# Substitutions in a nanobody designed against Si:dkey-238d18.9

The target is Si:dkey-238d18.9 from Percomorphaceae, possibly a single domain of it: PFRFSALTRSCVVIPCSFQYGGEMVLTRGIWSKKSGGVVYHNGQSYVLDHFKGRTRLLGDLHEGNCSLEIDDIKPFDNGPFCFSAEREHEKYRFNNSCVFIIMKSPDKPVMTQVPTEVDAGSTLSVSCSVTHTCPSHPPEFSWSVPNLTSEVTHTLTTRGTWETTSTITFMVAGGDGVKSLTCTAIFWRDKQQASTVTLNVK

The starting nanobody, numbered sequentially along its chain, is: QVQLVESGGGLVRTGGSLRLSCAASGSTLLFYDVKWYRQAPGLQREWIATIFVKVGAKYASSVEGRFTGSRENEETVYLYLNNLEPEDTAVYYCEVTHLILRETYWGQGTQVTVSS

Computed backbone of the complex, before any changes:
């Protein structure tokens, strides 16, 4: 059975593909709860009220891609969700396990471990990483060091979540002492998490 | 980014069986369609199977009924080769295509040799 993590209020993508063509010429793809309620349909009038406007197919059914995005994840969107297809006057159920969604809150960013001491005037690179579930709306980053260009990368992790990393490179300002550097991750629908590291400038 | 490793090849007698693996390190195959190809010496690379993410698999007629694809965990897709014949001797490759990003990656291949 497939289980996917989803950040509450964010979005999640459920990957799905099937053999299209041959004898089967499909007109519609349908996602529903195992209990029978419709979660995604081409016609919005068929969709359960609390899913209307929150689901879309990311793939082209004619390419055999039934991947589903669910946005604005609610506490009760745990599934199980199942895919079926329709041809004129016929409905085909696929003989696969349905999928479950496990709700999570976003974790604090993980920052690069910095050296115990750094020299004033030296150049330092610091990375800040978060995991998330919504590739169509990846998190944005805000750094406590102003006016720096950051490099942002996105990767799919081994658990089917995404990791987005912001990396800055800056010259350490003069003056002995303890200084702090904060990375704030801003998730889809404005939920935030922040982490701070300290620098001992000598 | 995605590193694919095929394994499970080897030397087997006619009628024997092997299990090939296509594994992703540092990532998952949950978002990827997996295709298997083979290439015999001096011949063009031949598609033999597609293992879909949610629903089923498709096979070339030359291997249907003898080869079976399986997703048994999130990182690895298997291809079970049964009733092997000398004509099945080839290097076997997996190709993965991300359903959302449309990126494609290939493995380096694993040798299957079927002796009489």
């Amino acid at each position: 059975p497939f289980r996917f993590s989803a950040l509450t209020r964010s979005c999640v993508v459920i990957p799905c593909s099937f053999q299209y063509g041959g004898e089967m010429v499909l007109t519609r793809g349908i996602w529903s709860k195992k209990s029978g309620g419709v979660v995604y349909h081409n016609g919005q009038s068929y969709v359960l009220d609390h899913f209307k406007g929150r689901t879309r197919l990311l793939g082209d059914l004619h390419e055999g891609n039934c991947s589903l995005e669910i946005d604005d994840i609610k506490p009760f969107d745990n599934g199980p969700f199942c895919f079926s297809a329709e041809r004129e006057h016929e409905k085909y159920r696929f003989n696969n396990s349905c999928v479950f969604i496990i709700m999570k809150s976003p974790d604090k960013p993980v920052m690069t471990q910095v050296p115990t001491e750094v020299d004033a005037g030296s150049t330092l690179s610091v990375s800040c990483s978060v995991t998330h579930t919504c590739p169509s709306h990846p998190p944005e980053f805000s750094w406590s060091v102003p006016n720096l260009t950051s490099e942002v990368t996105h990767t799919l992790t081994t658990r089917g979540t995404w990791e987005t990393t912001s990396t800055i490179t800056f010259m350490v300002a003069g003056g002995d002492g303890v200084k702090s550097l904060t990375c704030t991750a801003i998730f889809w629908r404005d939920k935030q998490q922040a982490s701070t590291v300290t620098l001992n400038v000598k | 980014q995605v590193q694919l490793v095929e394994s499970g090849g080897g030397l087997v007698r006619t009628g024997g069986s092997l299990r090939l693996s296509c594994a992703a390190s540092g990532s998952t195959l949950l978002f990827y369609d997996v295709k298997w190809y083979r290439q015999a010496p001096g011949l063009q690379r031949e598609w033999i199977a597609t293992i879909f993410v949610k629903v089923g698999a498709k096979y070339a007629s030359s291997v249907e009924g003898r080869f079976t694809g399986s997703r048994e965990n999130e990182e690895t897709v298997y291809l079970y080769l049964n009733n092997l014949e000398p004509e099945d001797t080839a290097v076997y490759y997996c190709e993965v295509t991300h359903l959302i990003l449309r990126e494609t990656y290939w493995g380096q291949g694993t040798q299957v040799t079927v002796s009489s």

All structures and binding effects here are model predictions, and experiments might show something different.

## S27L, F31V and F52L

The first variant combines S27L and F31V in the binder's CDR1 with F52L in CDR2, and it ranks far worse than the start. Originally, binder Phe31 rests against target Val13, Pro15, Leu156 and Gly160, binder Phe52 covers target Ser17 to Gln19, and binder Ser27 is peripheral. The variant cannot be placed reliably on the target, so lost aromatic surface is only a possible explanation.

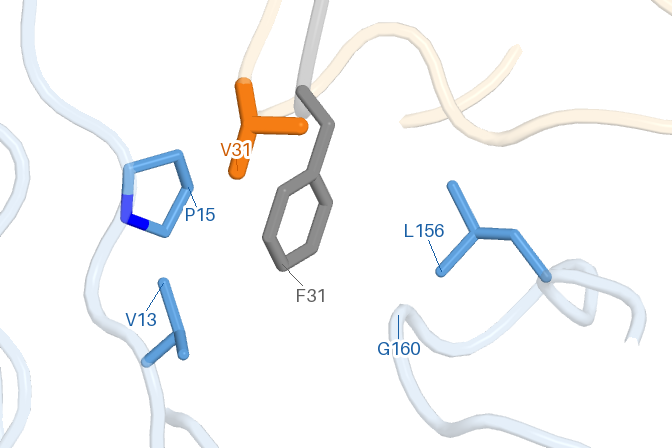
F31V is overlaid on the earlier pose, with the old side chain gray, the new one orange, and target Val13, Pro15, Leu156 and Gly160 blue. Each close-up shows one of several predicted models, with close polar atoms joined by dashes; only those that persist from model to model count as bonds in the text.

## F31L and V53T

With F31L in CDR1 and V53T in CDR2, the predicted effect is strongly negative. Binder Val53 normally sits against target Pro15 and Cys16 while its backbone hydrogen-bonds to target Ser17. Threonine may put a hydroxyl where a methyl group fits better, but no dependable complex emerges, and the two substitutions cannot be separated here.

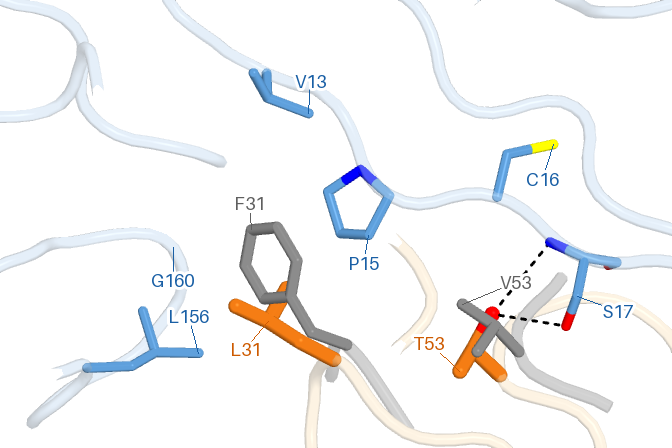
F31L and V53T are shown with target Val13, Pro15, Cys16, Ser17, Leu156 and Gly160.

## H98V, L99T and I100L

Changing CDR3 by H98V, L99T and I100L leaves the variant far behind in the prediction. In the starting binder, His98 contacts target Leu156, Leu99 lies along target Pro15 to Ser17, and Ile100 meets target Val13 and Leu58. Altered branching and polarity could spoil this fit, although the new binding geometry is too uncertain to tell.

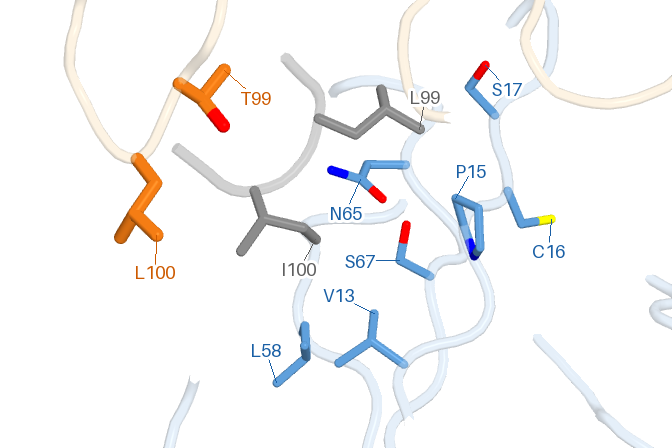
I100L and L99T are overlaid on the earlier pose, near target Val13, Pro15, Cys16, Ser17, Leu58 and Asn65.

## L30I and K54L

The pair L30I in CDR1 and K54L in CDR2 is predicted to strengthen binding greatly. Binder Ile30 keeps the leucine's contacts with target Phe2 and Phe4. Binder Leu54, like the lysine, meets target Phe2, Cys16 and Val99, but the hydrogen bonds to target Asn96 and Ser97 disappear.

This hydrophobic patch plausibly prefers leucine because partly burying a charge is costly, though L30I may also contribute. Both substitutions are carried forward.

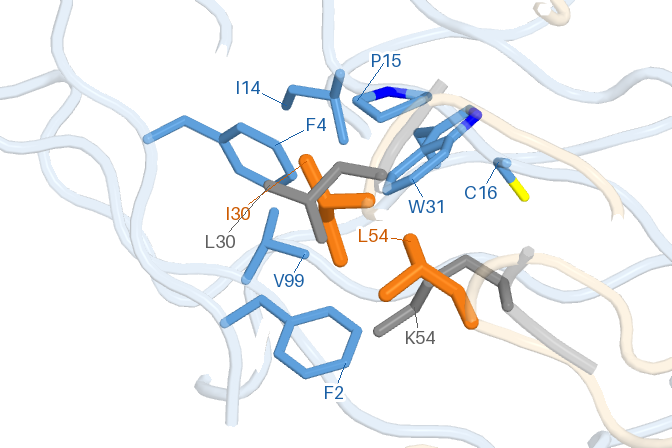
K54L and L30I appear among target residues including Phe2, Phe4, Cys16 and Val99.

## T28A and V55T

When T28A and V55T are added, the modelled interface improves. Binder Thr55 retains valine's contacts with target Phe18 and Phe94, gives up target Asn96, and hydrogen-bonds to the backbone of target Ser17. Binder position 28 loses a backbone hydrogen bond to target Thr158 and now only grazes target Arg159. The new hydroxyl's bond may outweigh those losses, and this variant becomes the best design so far.

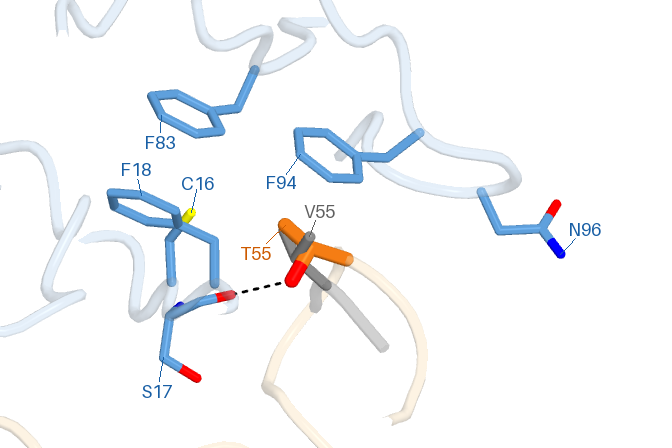
V55T is shown beside target Cys16, Ser17, Phe18, Phe83, Phe94 and Asn96.

## F31L and H98N

A variant carrying F31L and H98N ranks about level with the best design so far and is not adopted. Binder Leu31 keeps target Gly160 but trades target Phe4, Pro15 and Arg159 for Leu156, which binder Asn98 now scarcely reaches. Binder Ala28 gains a backbone hydrogen bond to target Thr158.

Since leucine is tolerated at position 31 here, V53T becomes the likelier cause of the earlier F31L and V53T result, although the backgrounds differ.

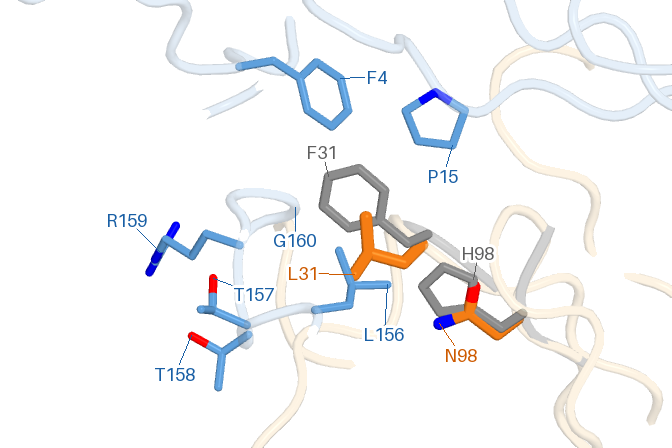
F31L and H98N are shown with target Phe4, Pro15 and Leu156 to Gly160.

## S27A, L54V and T55K

With S27A, L54V and T55K, the modelled interface deteriorates sharply. The shorter binder Val54 still reaches target Cys16 but loses target Phe2 and Val99. Binder Lys55 gives up both the hydrogen bond to target Ser17 and the contacts with target Phe18 and Phe94. Binder position 27 remains marginal, so the two CDR2 substitutions are the probable cause.

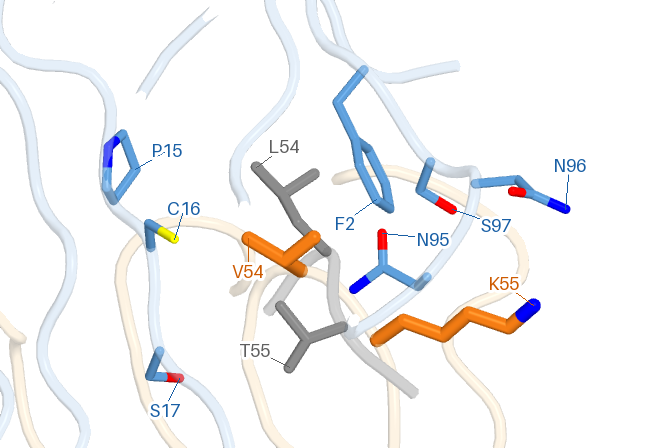
L54V and T55K appear with target Phe2, Pro15 to Ser17, and Asn95 to Ser97.

## G26D and D33A

Introducing G26D and D33A into CDR1 has an essentially neutral predicted effect, and neither is kept. Binder Asp26, like the glycine, only brushes the region around target Thr158. Binder Ala33 cannot make the aspartate's hydrogen bond to target Ser17. That bond may contribute little overall, as often happens when water can satisfy the same groups.

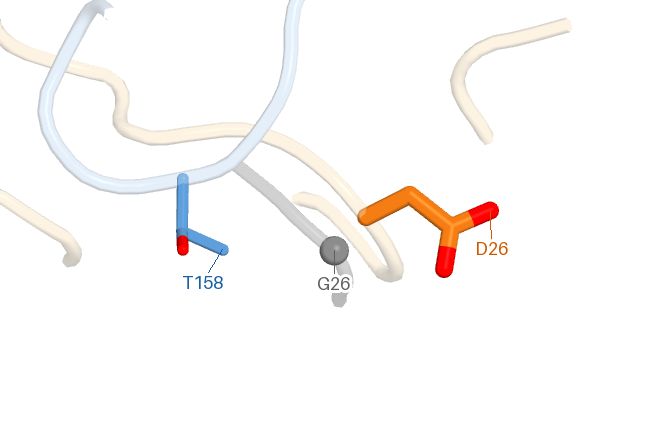
G26D is shown near target Thr158.

## F52K, T55R and L99I

Together, F52K, T55R and L99I are predicted to weaken binding greatly. The three original binder residues all contact target Ser17, and binder Phe52 and Thr55 also lie against target Phe18. Two long, positively charged side chains may suit this uncharged surface poorly, and isoleucine changes the shape of the CDR3 contact. Without a trustworthy model of the complex, these remain conjectures.

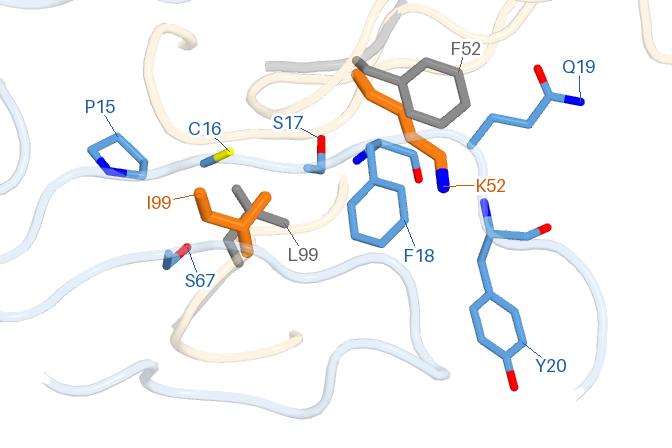
L99I and F52K are overlaid on the earlier pose, with target Pro15 to Tyr20 and Ser67.

## D33N, K58N and H98N

The variant with D33N, K58N and H98N, one in each CDR, comes out ahead in the prediction. Binder Asn33 preserves the hydrogen bond to target Ser17, and binder Asn58 adds one to target Gln19, which the lysine simply leaned against. Binder Asn98 largely withdraws from target Leu156, while binder Phe31 gains that contact. Binder Ala28 now meets target Thr158 and forms a backbone hydrogen bond with target Thr157.

The gain could come from the new bonds, the removal of charges, or both. All three substitutions are carried forward.

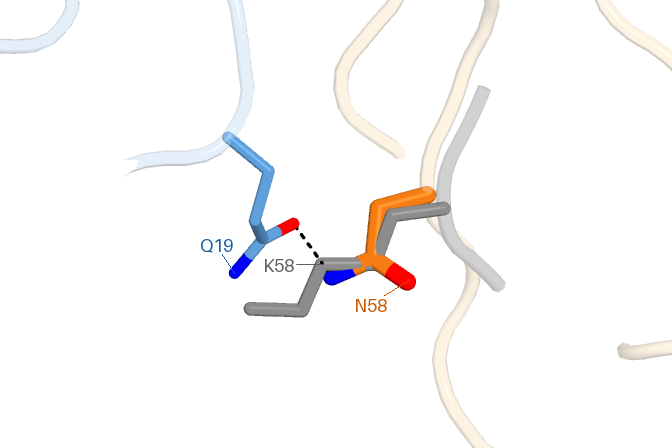
K58N is shown beside target Gln19.

## F31A, L54G and T97Y

Combining F31A, L54G and T97Y gives a variant that ranks far worse. In the best design so far, binder Phe31 contacts target Phe4, Pro15, Leu156, Gly160 and Trp162, and binder Leu54 covers target Phe2, Cys16 and Val99. Truncating both probably removes much hydrophobic contact. However, the variant finds no convincing placement, and a bulky tyrosine could also disturb CDR3, even though binder Thr97 has no consistent target contact.

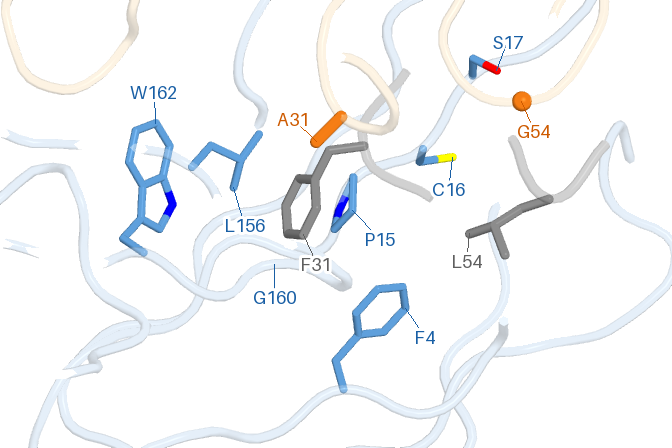
F31A and L54G appear with target Phe4, Pro15 to Ser17, Leu156, Gly160 and Trp162.

## G26N and F52M

The prediction hardly moves with G26N and F52M, so the best design so far stands. Binder Met52 covers target Ser17, Phe18 and Gln19 as phenylalanine does, and binder Asn26 stays at the fringe. Position 52 thus appears not to need an aromatic ring if a long nonpolar side chain spans the same stretch.

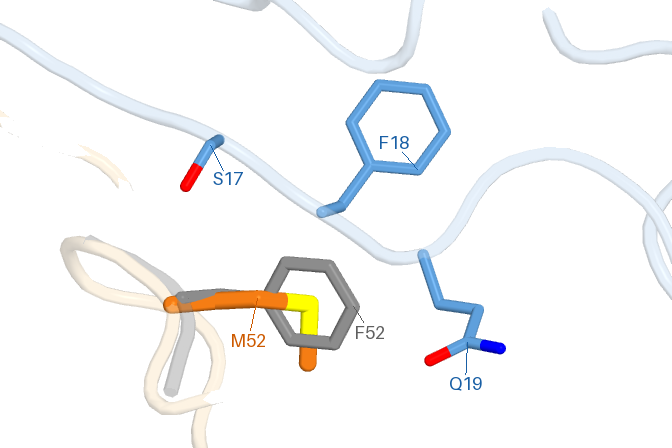
F52M is shown against target Ser17, Phe18 and Gln19.

## N33T, T55S and N58H

The substitutions N33T, T55S and N58H leave the ranking about unchanged and are not retained. Binder Thr33 and Ser55 both preserve hydrogen bonds to target Ser17, and the latter still contacts target Phe18 and Phe94. Binder His58 touches target Gln19 without hydrogen-bonding to it, which suggests that the asparagine's bond is dispensable.

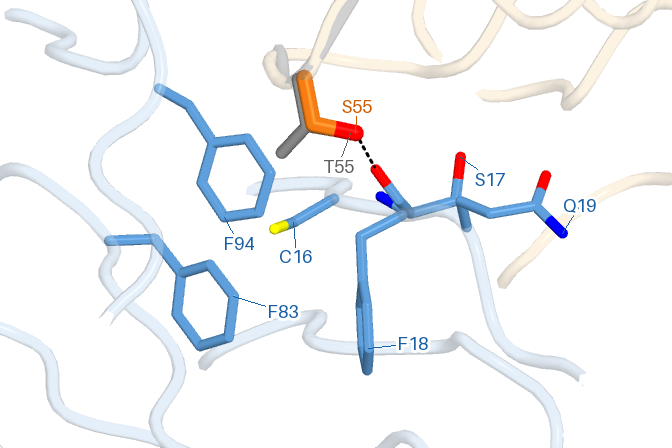
T55S appears with target Cys16 to Gln19, Phe83 and Phe94.

## S27N, F52H and T55L

For S27N, F52H and T55L, the predicted effect is negative. Binder Leu55 reaches additional target residues, Cys16 and Phe83, but loses the hydrogen bond to target Ser17. Binder His52 keeps the existing contacts and bonds to the backbone of target Gln19, while binder Asn27 stays peripheral.

Elsewhere, binder Asn58 loses its bond to target Gln19, and the binder's framework residue Glu74 leaves target Phe2. Extra bulk at position 55 may shift the fit, though histidine's polarity could matter too.

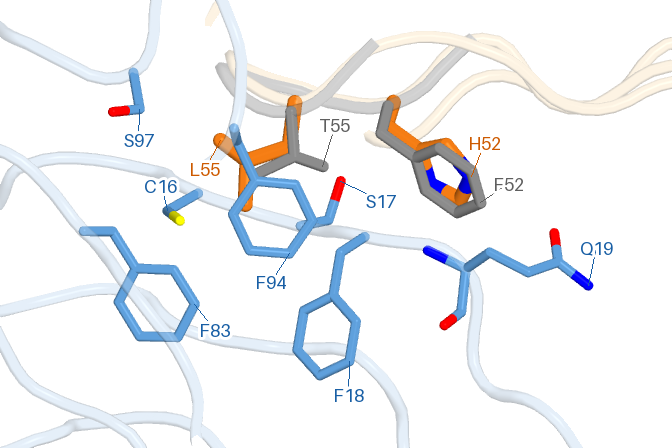
T55L and F52H are shown with target Cys16 to Gln19, Phe83, Phe94 and Ser97.

## F31A and T55G

A variant with F31A and T55G falls far behind in the prediction. Binder Ala31 retains only target Pro15, and binder Gly55 loses its hold on target Ser17, Phe18 and Phe94. The backbone hydrogen bonds from binder Ala28 to target Thr157 and from binder Val53 to target Ser17 also vanish. Binder Leu54 gains contacts with target Phe4, Asn96 and Ser97, suggesting a rearrangement of CDR2 that fails to compensate.

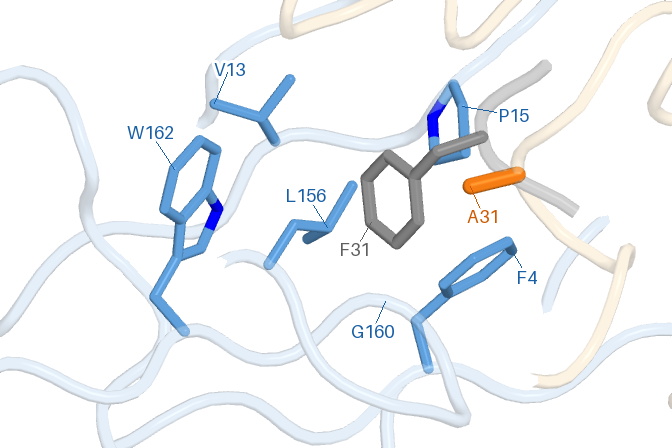
F31A is shown with target Phe4, Val13, Pro15, Leu156, Gly160 and Trp162.

## The resulting design

The best design overall carries T28A, L30I, D33N, K54L, V55T, K58N and H98N. It ranks far better than the start, and its interface is predicted with confidence.

Its sequence is: QVQLVESGGGLVRTGGSLRLSCAASGSALIFYNVKWYRQAPGLQREWIATIFVLTGANYASSVEGRFTGSRENEETVYLYLNNLEPEDTAVYYCEVTNLILRETYWGQGTQVTVSS

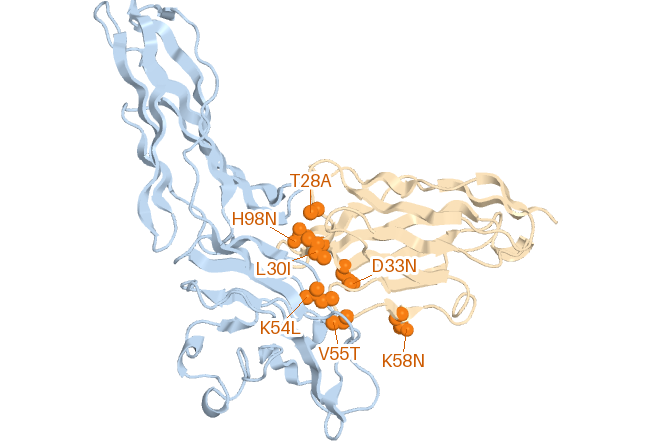
The whole complex shows the target in pale blue and the binder in pale orange, with side chains that differ from the start as orange spheres.

## What this target wants from a binder

The predictions favor hydrophobic contacts arranged around hydrogen bonds to target Ser17. Because every variant contains several substitutions, the preferences at single positions are inferences.

Binder position 31 needs a substantial nonpolar side chain, phenylalanine or leucine, near target Leu156 and Gly160. Leucine at binder position 54 suits target Phe2, Cys16 and Val99, with binder Ile30 covering target Phe2 and Phe4. Phenylalanine or methionine at binder position 52 spans target Ser17 to Gln19. Binder position 55 does best with threonine or serine, small residues that hydrogen-bond to the target backbone.

Binder Val53, Leu99 and Ile100 are worth preserving, since even replacements of similar size occur only in much poorer variants. Binder Leu101 contacts target Trp162 and binder Arg102 forms a salt bridge with target Glu63, but neither is tested. Binder positions 26, 33, 58 and 98 appear more permissive.

The predictions disfavor designs that cut position 31 down to alanine or valine, shorten position 54, place positive charge at 52 or 55, or exchange the small hydroxyl-bearing residue at 55 for leucine or glycine.